# Learning a Binding Surface One Swap at a Time: A Minibinder for a Roadblock/LC7 Protein

The target is a Roadblock/LC7 domain-containing protein from *Diaphorobacter*, and the binder is an 83-residue minibinder.

Target sequence: MQTPIAISEVLDLYQCNCAGLYGAVVATQDGLVLGATTSFGGDTPAATAASLWLHLQEDLSMIQTVAVSEALLWVDHGVWYLGRLENRHLLLAYTKSPTGLAH

Starting binder sequence: SSEEKAKKAIEKFAESTESSLREMEEEGASEEEIRAFMAKSRKEFKSLIKKNGLSPELIDFARIQEFRSLARILNIRLKEYLQ

Predicted complex (target, then binder):
């Protein structure tokens, strides 16, 4: 693993301070893990981020040429986020049901 | 509308947090200082959301801003480490 220790530490810090964050991974666009929360351990989340990014960029551009910057997917009990960082790596994150914000 | 005012306040808070973090990084702030700032920012964000109500639309908007805030933090923090 080539990931600097700081990536995992930043993700852990934000997870502690972000209500509902289940997990996150920072990945290269070819699917390599650069850092991840424990919940997103292994290769699958990073590979998924890369695959989703490629399909979104290519498929939407078949209709109209665009540069995709972020995508949000509302699912049964949470929201997925996929975004491109300034250094062109990918952030894939998932929150579960709202917790500390709801009464 | 009051909901538009709440969304604007959330956006301004996120922008202010990013600006402060960027300055701290440029000035060489320690990891302890950054952790303390992030903890304070999180508390203020939660308070801001509670003060402005908990409508489903506002909760969704706040969730989106939390994701974007994570991305901004990564952009700031990883610039020095991900050459």
């Amino acid at each position: 693993m080539q990931t600097p220790i700081a990536i995992s530490e930043v993700l852990d810090l934000y997870q502690c301070n972000c209500a509902g964050l289940y997990g996150a991974v920072v990945a290269t666009q070819d699917g390599l893990v650069l850092g991840a929360t424990t919940s997103f351990g292994g290769d699958t989340p990073a590979a998924t981020a890369a695959s989703l990014w490629l399909h979104l960029q290519e498929d939407l551009s078949m209709i109209q040429t665009v540069a995709v910057s972020e995508a949000l997917l509302w699912v049964d009990h949470g929201v997925w986020y996929l975004g491109r960082l300034e250094n062109r790596h990918l952030l894939l994150a998932y929150t579960k049901s709202p917790t500390g914000l709801a009464h | 509308s009051s909901e538009e005012k709440a969304k604007k306040a959330i956006e301004k808070f996120a922008e202010s947090t990013e600006s402060s973090l960027r300055e701290m990084e440029e000035e060489g702030a320690s990891e302890e200082e950054i952790r303390a700032f992030m903890a304070k920012s999180r508390k203020e964000f939660k308070s801001l959301i509670k003060k402005n109500g908990l409508s489903p639309e506002l909760i969704d908007f706040a969730r989106i801003q939390e994701f974007r805030s994570l991305a901004r933090i990564l952009n700031i923090r990883l610039k020095e480490y991900l050459q």

The target offers a largely greasy surface. Leu11 and Tyr14 lie on a helix, Leu72, Trp74, Tyr81 and Leu91 on neighbouring strands, and charged Glu9, Glu70 and Glu86 sit around them. Against this surface the starting binder lays its third helix, with Phe67, Leu70 and Leu74 facing the target and Arg68 pairing with target Glu70. Its second helix adds Arg42, near target Asn17.

Structures and outcomes alike are computed, not measured: a structure prediction model scores each interface, and that score decides how a swap is judged. Whether any of these designs really binds is unknown. Each mutant is compared with the reference, the best design so far.

## 1. Ala14 to Leu and Asp60 to Met

Binder residue 14 sits on helix 1, away from the target. Residue 60 opens helix 3, close to target Trp74. What happens when both become larger and greasier?

The mutant ranks better, and both swaps enter the reference. Asp60 makes only marginal contact with Trp74, whereas Met60 rests firmly against it. A likely reason is that a greasy side chain suits an aromatic neighbour better than an acid does. Leu14 still makes no steady contact, and its share is unknown.

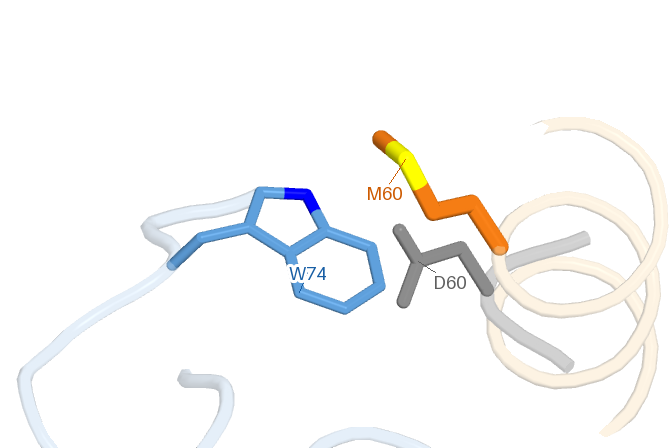
Asp60 to Met on the binder, old side chain gray and new one orange, with target Trp74 in blue. Only one of the repeated predictions is pictured each time, with dashes for its possible hydrogen bonds; the description keeps to bonds found in a majority of the models.

## 2. Glu25 to Asp and Ala71 to Arg

Glu25, on helix 1, hydrogen-bonds to target Tyr14. Ala71, on helix 3, grazes target Leu85 and Leu91. Does a shorter acid at one site and a long base at the other help?

The modelled interaction gets stronger, and both swaps are kept. Asp25 loses the bond to Tyr14, but the Arg71 side chain hydrogen-bonds to the backbone of target Arg84 and lies along Leu85. That new reach may outweigh the loss, though the whole pose also shifts, so the gain can't be pinned on one swap.

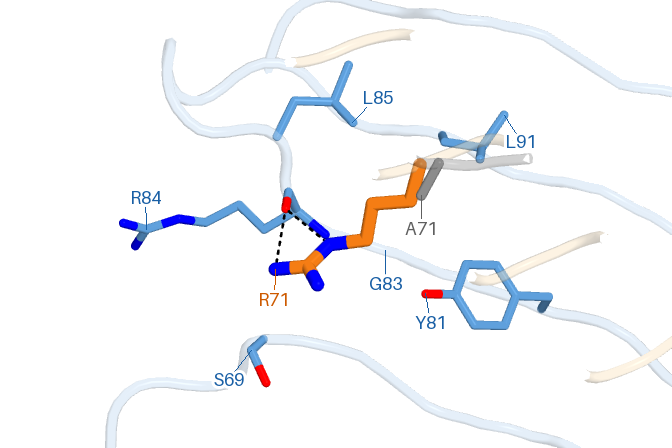
Ala71 to Arg on the binder, near target Arg84, Leu85 and Leu91.

## 3. Ile73 to Pro and Asn75 to Ser

Both residues lie in helix 3. Ile73 leans on target Tyr14, and the Asn75 side chain bonds to the backbone of target Glu86. How does the complex take to proline and serine here?

Predicted affinity falls sharply, and the reference stands. Ser75 keeps the contacts with Glu86, while Pro73 hardly meets Tyr14. Proline fits poorly inside a helix, so a disturbed helix 3 is a plausible cause, although the two swaps are not separated.

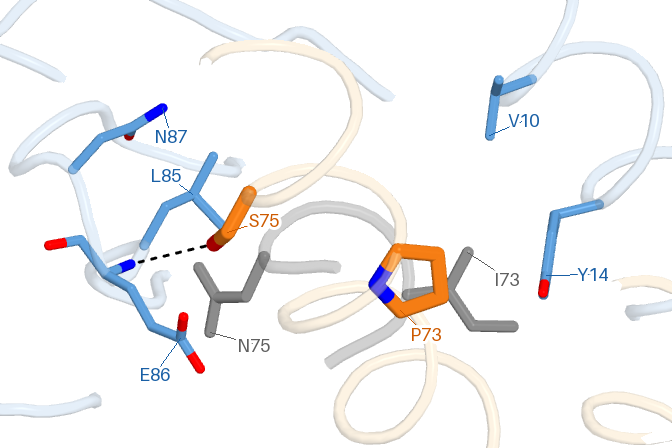
Ile73 to Pro and Asn75 to Ser on the binder, near target Tyr14, Leu85 and Glu86.

## 4. Met38 to Ile and Phe67 to Ile

Met38, on helix 2, touches target Val10 and Leu13. Phe67, on helix 3, sits among target Leu21, Tyr81, Ala93, Tyr94 and Thr95. Can isoleucine serve at both places?

It can: the pair is predicted to stabilize the complex, and both swaps join the reference. The contacts don't explain why. Ile38 keeps Leu13 but loses Val10, and Ile67 keeps all its neighbours except Tyr94. What they do show is that a branched aliphatic side chain can replace the aromatic ring in this pocket.

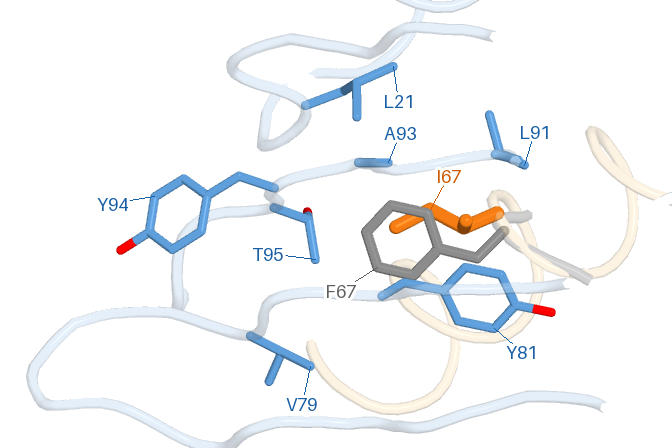
Phe67 to Ile on the binder, near target Leu21, Tyr81, Ala93 and Thr95.

## 5. Glu31 to Lys, Ala39 to Ile and Arg77 to Leu

Glu31, on helix 2, hydrogen-bonds to target Gln2 and Ile5. Ala39, on the same helix, only grazes target Leu13, and Arg77, on helix 3, only grazes Ile5. What do a reversed charge and two greasier side chains do?

This triple mutant ranks better, and all three swaps are carried forward. Lys31 gives up the hydrogen bonds but stays against Ile5. Ile39 now presses on Leu13, and that added greasy contact may help. Leu77 remains at the edge, near Ile5 and Val10. No single swap can claim the gain.

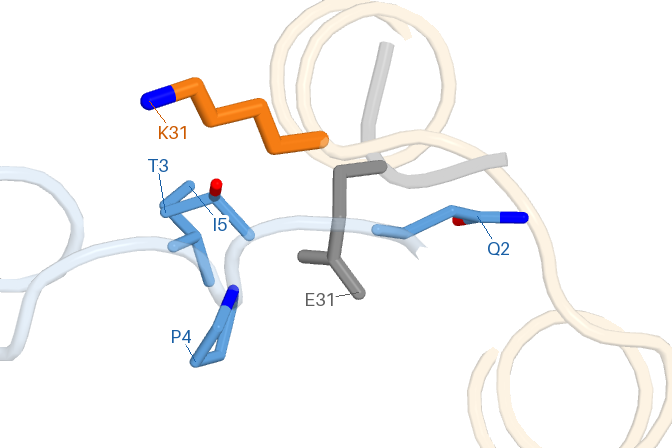
Glu31 to Lys on the binder, near target Gln2, Pro4 and Ile5.

## 6. Glu66 to Gln and Ile73 to Gln

Glu66 rests on target Cys18, and Ile73 now only grazes target Tyr14. Both are on helix 3. Does neutral, polar glutamine suit them?

The double mutant ranks worse, so neither swap is kept. Gln66 loosens its hold on Cys18, and Gln73 still only grazes Tyr14. Elsewhere, binder Lys46 loses its contacts with target Asn17, and Arg63 leaves Ala19. Those losses fit the drop, but don't show which swap is responsible.

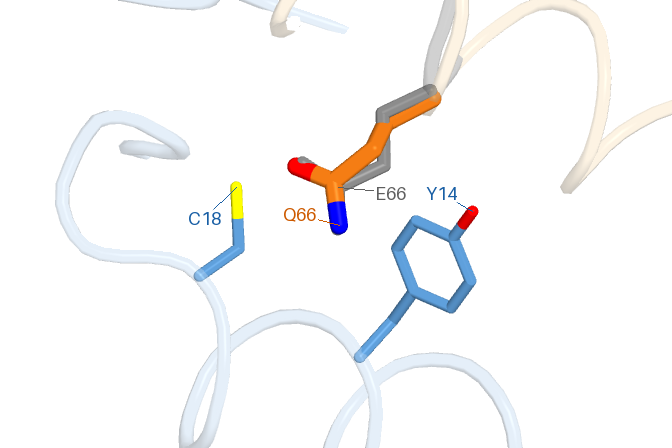
Glu66 to Gln on the binder, near target Tyr14 and Cys18.

## 7. Lys46 to Gln and Glu66 to Gln

The Lys46 side chain, on helix 2, hydrogen-bonds to the backbone of target Asn17 and lies by Cys18. What if it becomes glutamine, alongside the same swap at residue 66?

The predicted affinity hardly moves, and the reference stays. Gln46 loses the hydrogen bond and makes only passing contact, while Gln66 this time keeps Cys18. The bond from Lys46 therefore looks dispensable in the model, and Gln66 is not harmful in every setting.

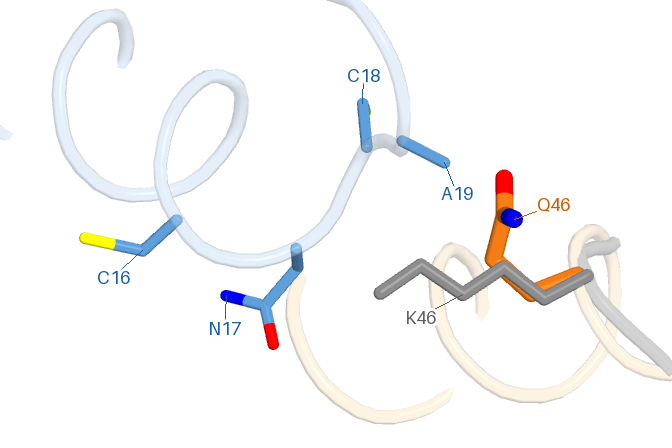
Lys46 to Gln on the binder, near target Asn17, Cys18 and Ala19.

## 8. Arg22 to Glu and Gln83 to Asn

Arg22 is on helix 1 and Gln83 is the last residue of the chain. Neither has a steady contact with the target. Does changing them matter?

The mutant ranks level with the reference, which is left as it is. Both new side chains also stay clear of the target, in keeping with the flat result. Lys46 loses its packing against Asn17 and Cys18, again without a visible penalty.

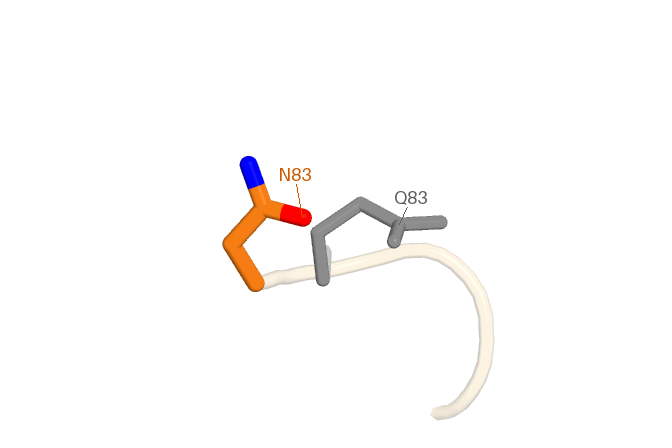
Gln83 to Asn on the binder, with no target residue close enough to be drawn.

## 9. Gly28 to Ala and Met60 to Glu

Gly28 is in a loop, where its backbone hydrogen-bonds to target Gln2. Met60 nestles among target Trp74, Val79, Ser97, Pro98 and Leu101. How does the site respond to a methyl group and an acid?

The pair is predicted to destabilize the complex, and the reference holds. Ala28 keeps the backbone bond. Glu60 bonds to Trp74 and touches Val79, but loses Ser97, Pro98 and Leu101. A charged group in a mostly greasy pocket is the likelier culprit.

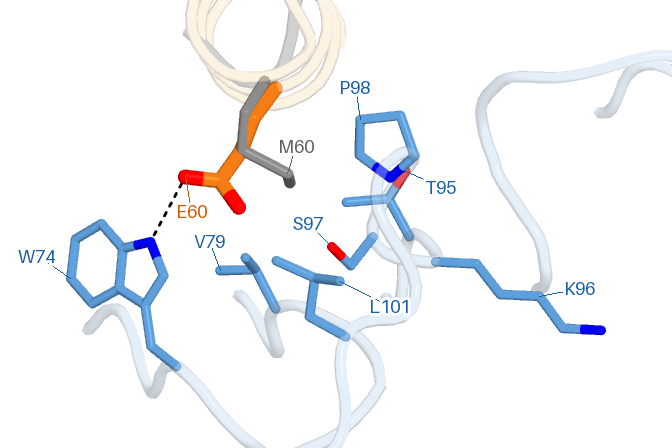
Met60 to Glu on the binder, near target Trp74, Val79, Pro98 and Leu101.

## 10. Ile73 to Gln and Lys79 to Arg

Gln73 returns, now paired with a swap at Lys79, a helix 3 residue without steady target contact. Does the new company change the result?

The mutant comes out about even, and nothing is carried forward. Gln73 now hydrogen-bonds to target Tyr14, while Arg79 touches nothing steadily. Since Gln66 and Gln73 each pass without clear harm in other pairs, the earlier drop may depend on their combination.

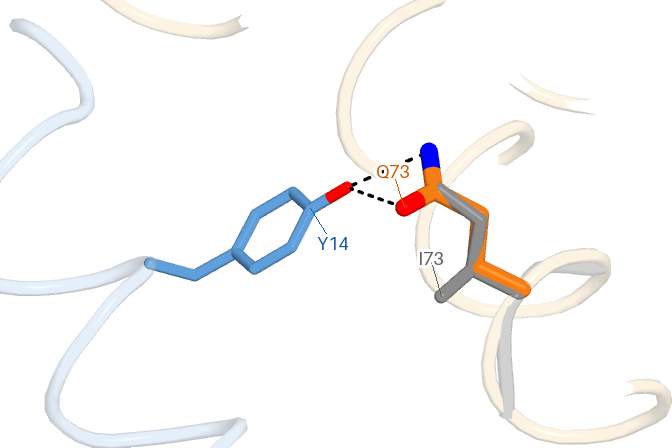
Ile73 to Gln on the binder, near target Tyr14.

## 11. Arg68 to Glu and Leu70 to His

Arg68 forms a salt bridge with target Glu70 and lies on Tyr81. Leu70 of the binder fills a pocket of target Leu11, Tyr14 and Leu91. What follows from reversing the charge and adding a polar ring?

The modelled interaction gets far weaker, and the reference stays. The model no longer places the binder reliably, so the new contacts can't be read. Glu68 would put like charge near target Glu70, a plausible problem, but His70 changes the greasy centre at the same time.

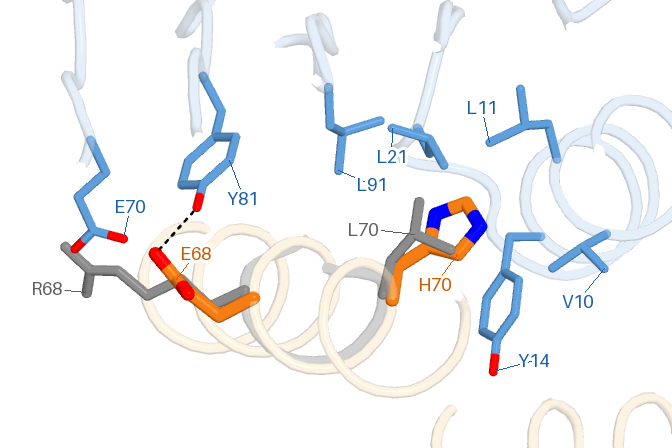
Arg68 to Glu and Leu70 to His on the binder, near target Leu11, Tyr14, Glu70 and Leu91.

## 12. Leu74 to Ile and Leu78 to Arg

Leu74 lies against target Leu85 and Leu91, and Leu78 against target Ile7. Both are on helix 3. Can one change shape and the other gain a charge?

Predicted affinity is essentially unchanged, and the reference remains. Ile74 keeps both leucines, as expected of a side chain of similar size and greasiness. Arg78 still lies along Ile7.

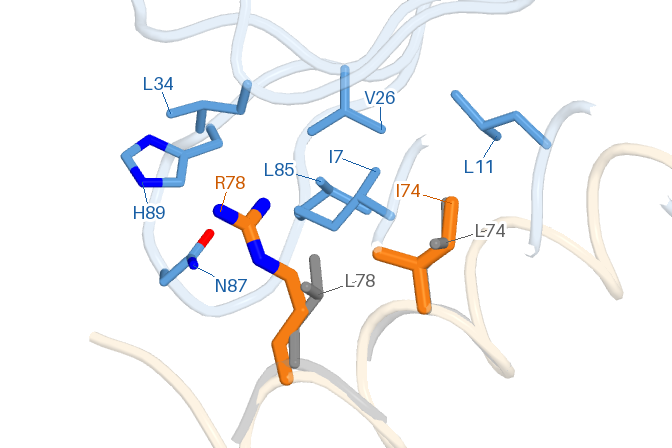
Leu74 to Ile and Leu78 to Arg on the binder, near target Ile7 and Leu85.

## 13. Met60 to Leu and Leu78 to Lys

Residue 60 is tried with another greasy side chain, and residue 78 with another base. Is either choice costly?

Neither shows a cost: the mutant ranks about the same and is not adopted. Leu60 loses Trp74 and Pro98 but keeps Val79, Ser97 and Leu101, so the pocket seems to accept more than one greasy shape. Lys78 has no steady contact, which suggests the touch on Ile7 adds little.

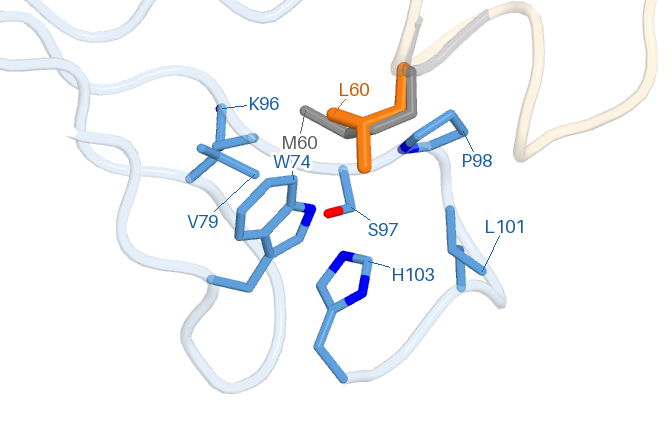
Met60 to Leu on the binder, near target Trp74, Val79, Ser97 and Leu101.

## 14. Ile67 to Val and Arg68 to Asn

Ile67 touches target Leu21, Tyr81, Ala93 and Thr95, and its neighbour Arg68 holds the salt bridge to Glu70. What if both are trimmed?

The ranking barely changes, and the reference is retained. Val67 keeps Tyr81 and Thr95. Asn68 replaces the salt bridge with hydrogen bonds to Glu70 and Tyr81, so a neutral polar group can apparently stand in for the positive charge.

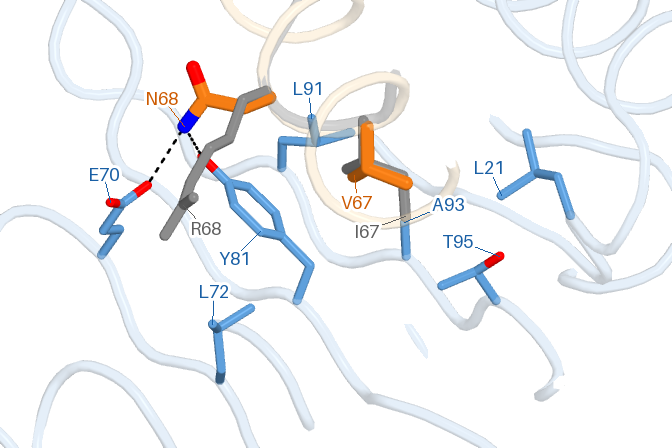
Ile67 to Val and Arg68 to Asn on the binder, near target Glu70, Tyr81 and Thr95.

## 15. Lys46 to Arg and Leu70 to Met

One base replaces another on helix 2, and one greasy side chain replaces another at the centre of helix 3. Does the interface notice?

It scarcely does; the mutant matches the reference without displacing it. Arg46 keeps the hydrogen bond to the Asn17 backbone. Met70 keeps Leu11, Tyr14 and Leu91, consistent with a pocket that wants greasy bulk.

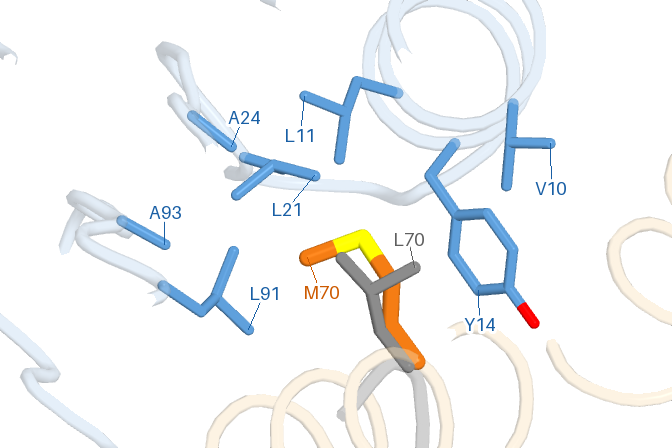
Leu70 to Met on the binder, near target Leu11, Tyr14 and Leu91.

## 16. Ala29 to Lys and Leu70 to Ser

Ala29, in a loop, grazes target Gln2. Leu70 is now cut down to a small polar residue. How much does that matter?

The mutant ranks far worse, and the reference is unchanged. Lys29 grazes Gln2 just as Ala29 does. Ser70 keeps Tyr14 but loses Leu11 and Leu91, and the missing greasy bulk probably accounts for much of the fall.

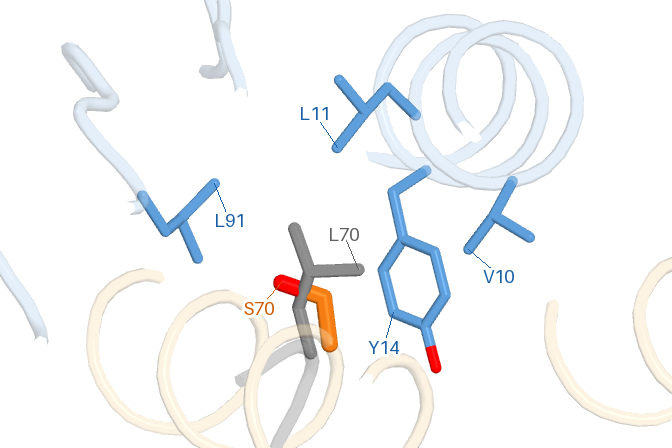
Leu70 to Ser on the binder, near target Leu11, Tyr14 and Leu91.

## 17. Ser47 to Glu, Ile73 to Gln and Gln83 to Asn

Ser47, on helix 2, has no steady target contact. The other two swaps have appeared before. What do the three do together?

The predicted strength stays about where it is, and none is kept. Gln73 bonds to Tyr14 and lies against it, Glu47 touches nothing steadily, and Asn83 just brushes target Asn87. The extra contact at Tyr14 brings no visible gain.

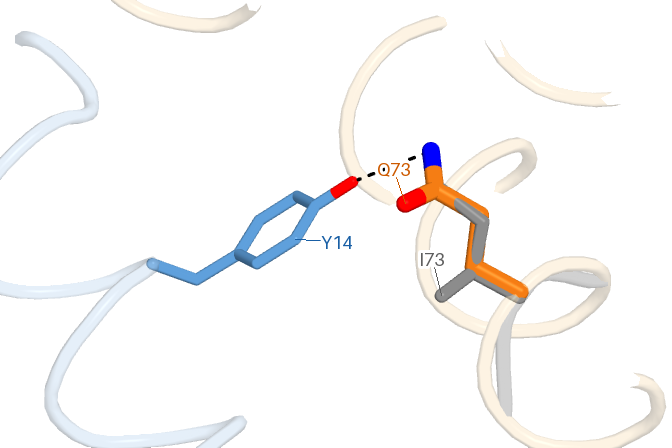
Ile73 to Gln on the binder, near target Tyr14.

## 18. Lys8 to Glu, Ser19 to Ala and Ser41 to Thr

Two of these residues are on helix 1 and one is on helix 2, all without steady target contact. Can swaps out here shift the result?

No clear shift appears, and the reference stays. None of the new side chains gains a steady contact, which fits the flat outcome.

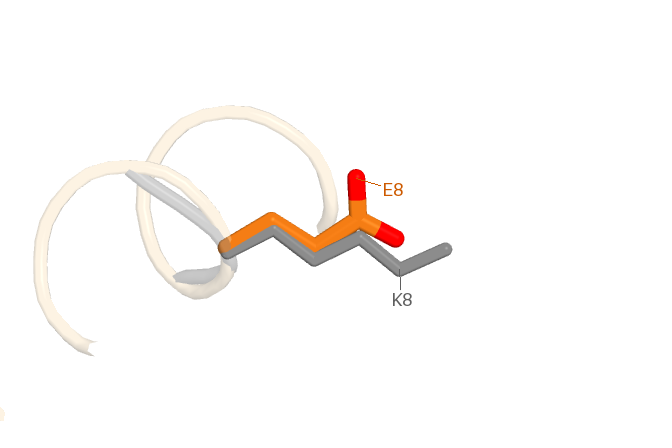
Lys8 to Glu on the binder, with no target residue close enough to be drawn.

## The final design

The overall best is the reference as it stands after the Lys31, Ile39 and Leu77 swaps. It ranks far better than the starting design, and its interface is predicted with confidence.

Final binder sequence: SSEEKAKKAIEKFLESTESSLREMDEEGASKEEIRAFIIKSRKEFKSLIKKNGLSPELIMFARIQEIRSLRRILNILLKEYLQ

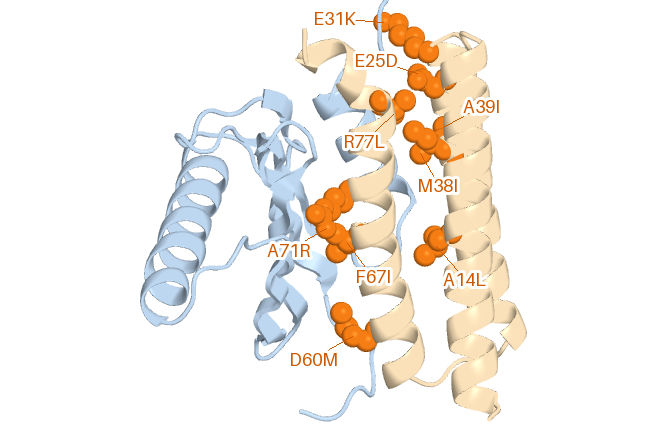
The whole final complex, target pale blue and binder pale orange, with the side chains that differ from the start as orange spheres.

## What this target wants from a binder

The predictions favor a greasy helix 3. Position 70 matters most clearly: Leu or Met fits between target Leu11, Tyr14 and Leu91, while mutants with Ser or His there fall far behind, the His alongside a charge reversal at 68. Position 60 favors Met or Leu, and acids look poor there. Position 67 accepts Ile or Val, and position 74 Leu or Ile.

Around that core, polar groups have their place. Position 68 suits Arg or Asn facing target Glu70, and Glu is best avoided, though it was tried only with His70. Arg71 is worth keeping for its reach to the Arg84 backbone. On helix 2, Ile38, Lys31 and Ile39 belong to improved designs, but their separate shares are unknown.

Other positions are forgiving. Lys, Arg and Gln all serve at 46, and 78 tolerates a base. Position 73 usually accepts Gln, but proline there is a poor bet. Swaps that never touch the target rarely seem to matter, so effort is better spent on the greasy centre and its charged rim.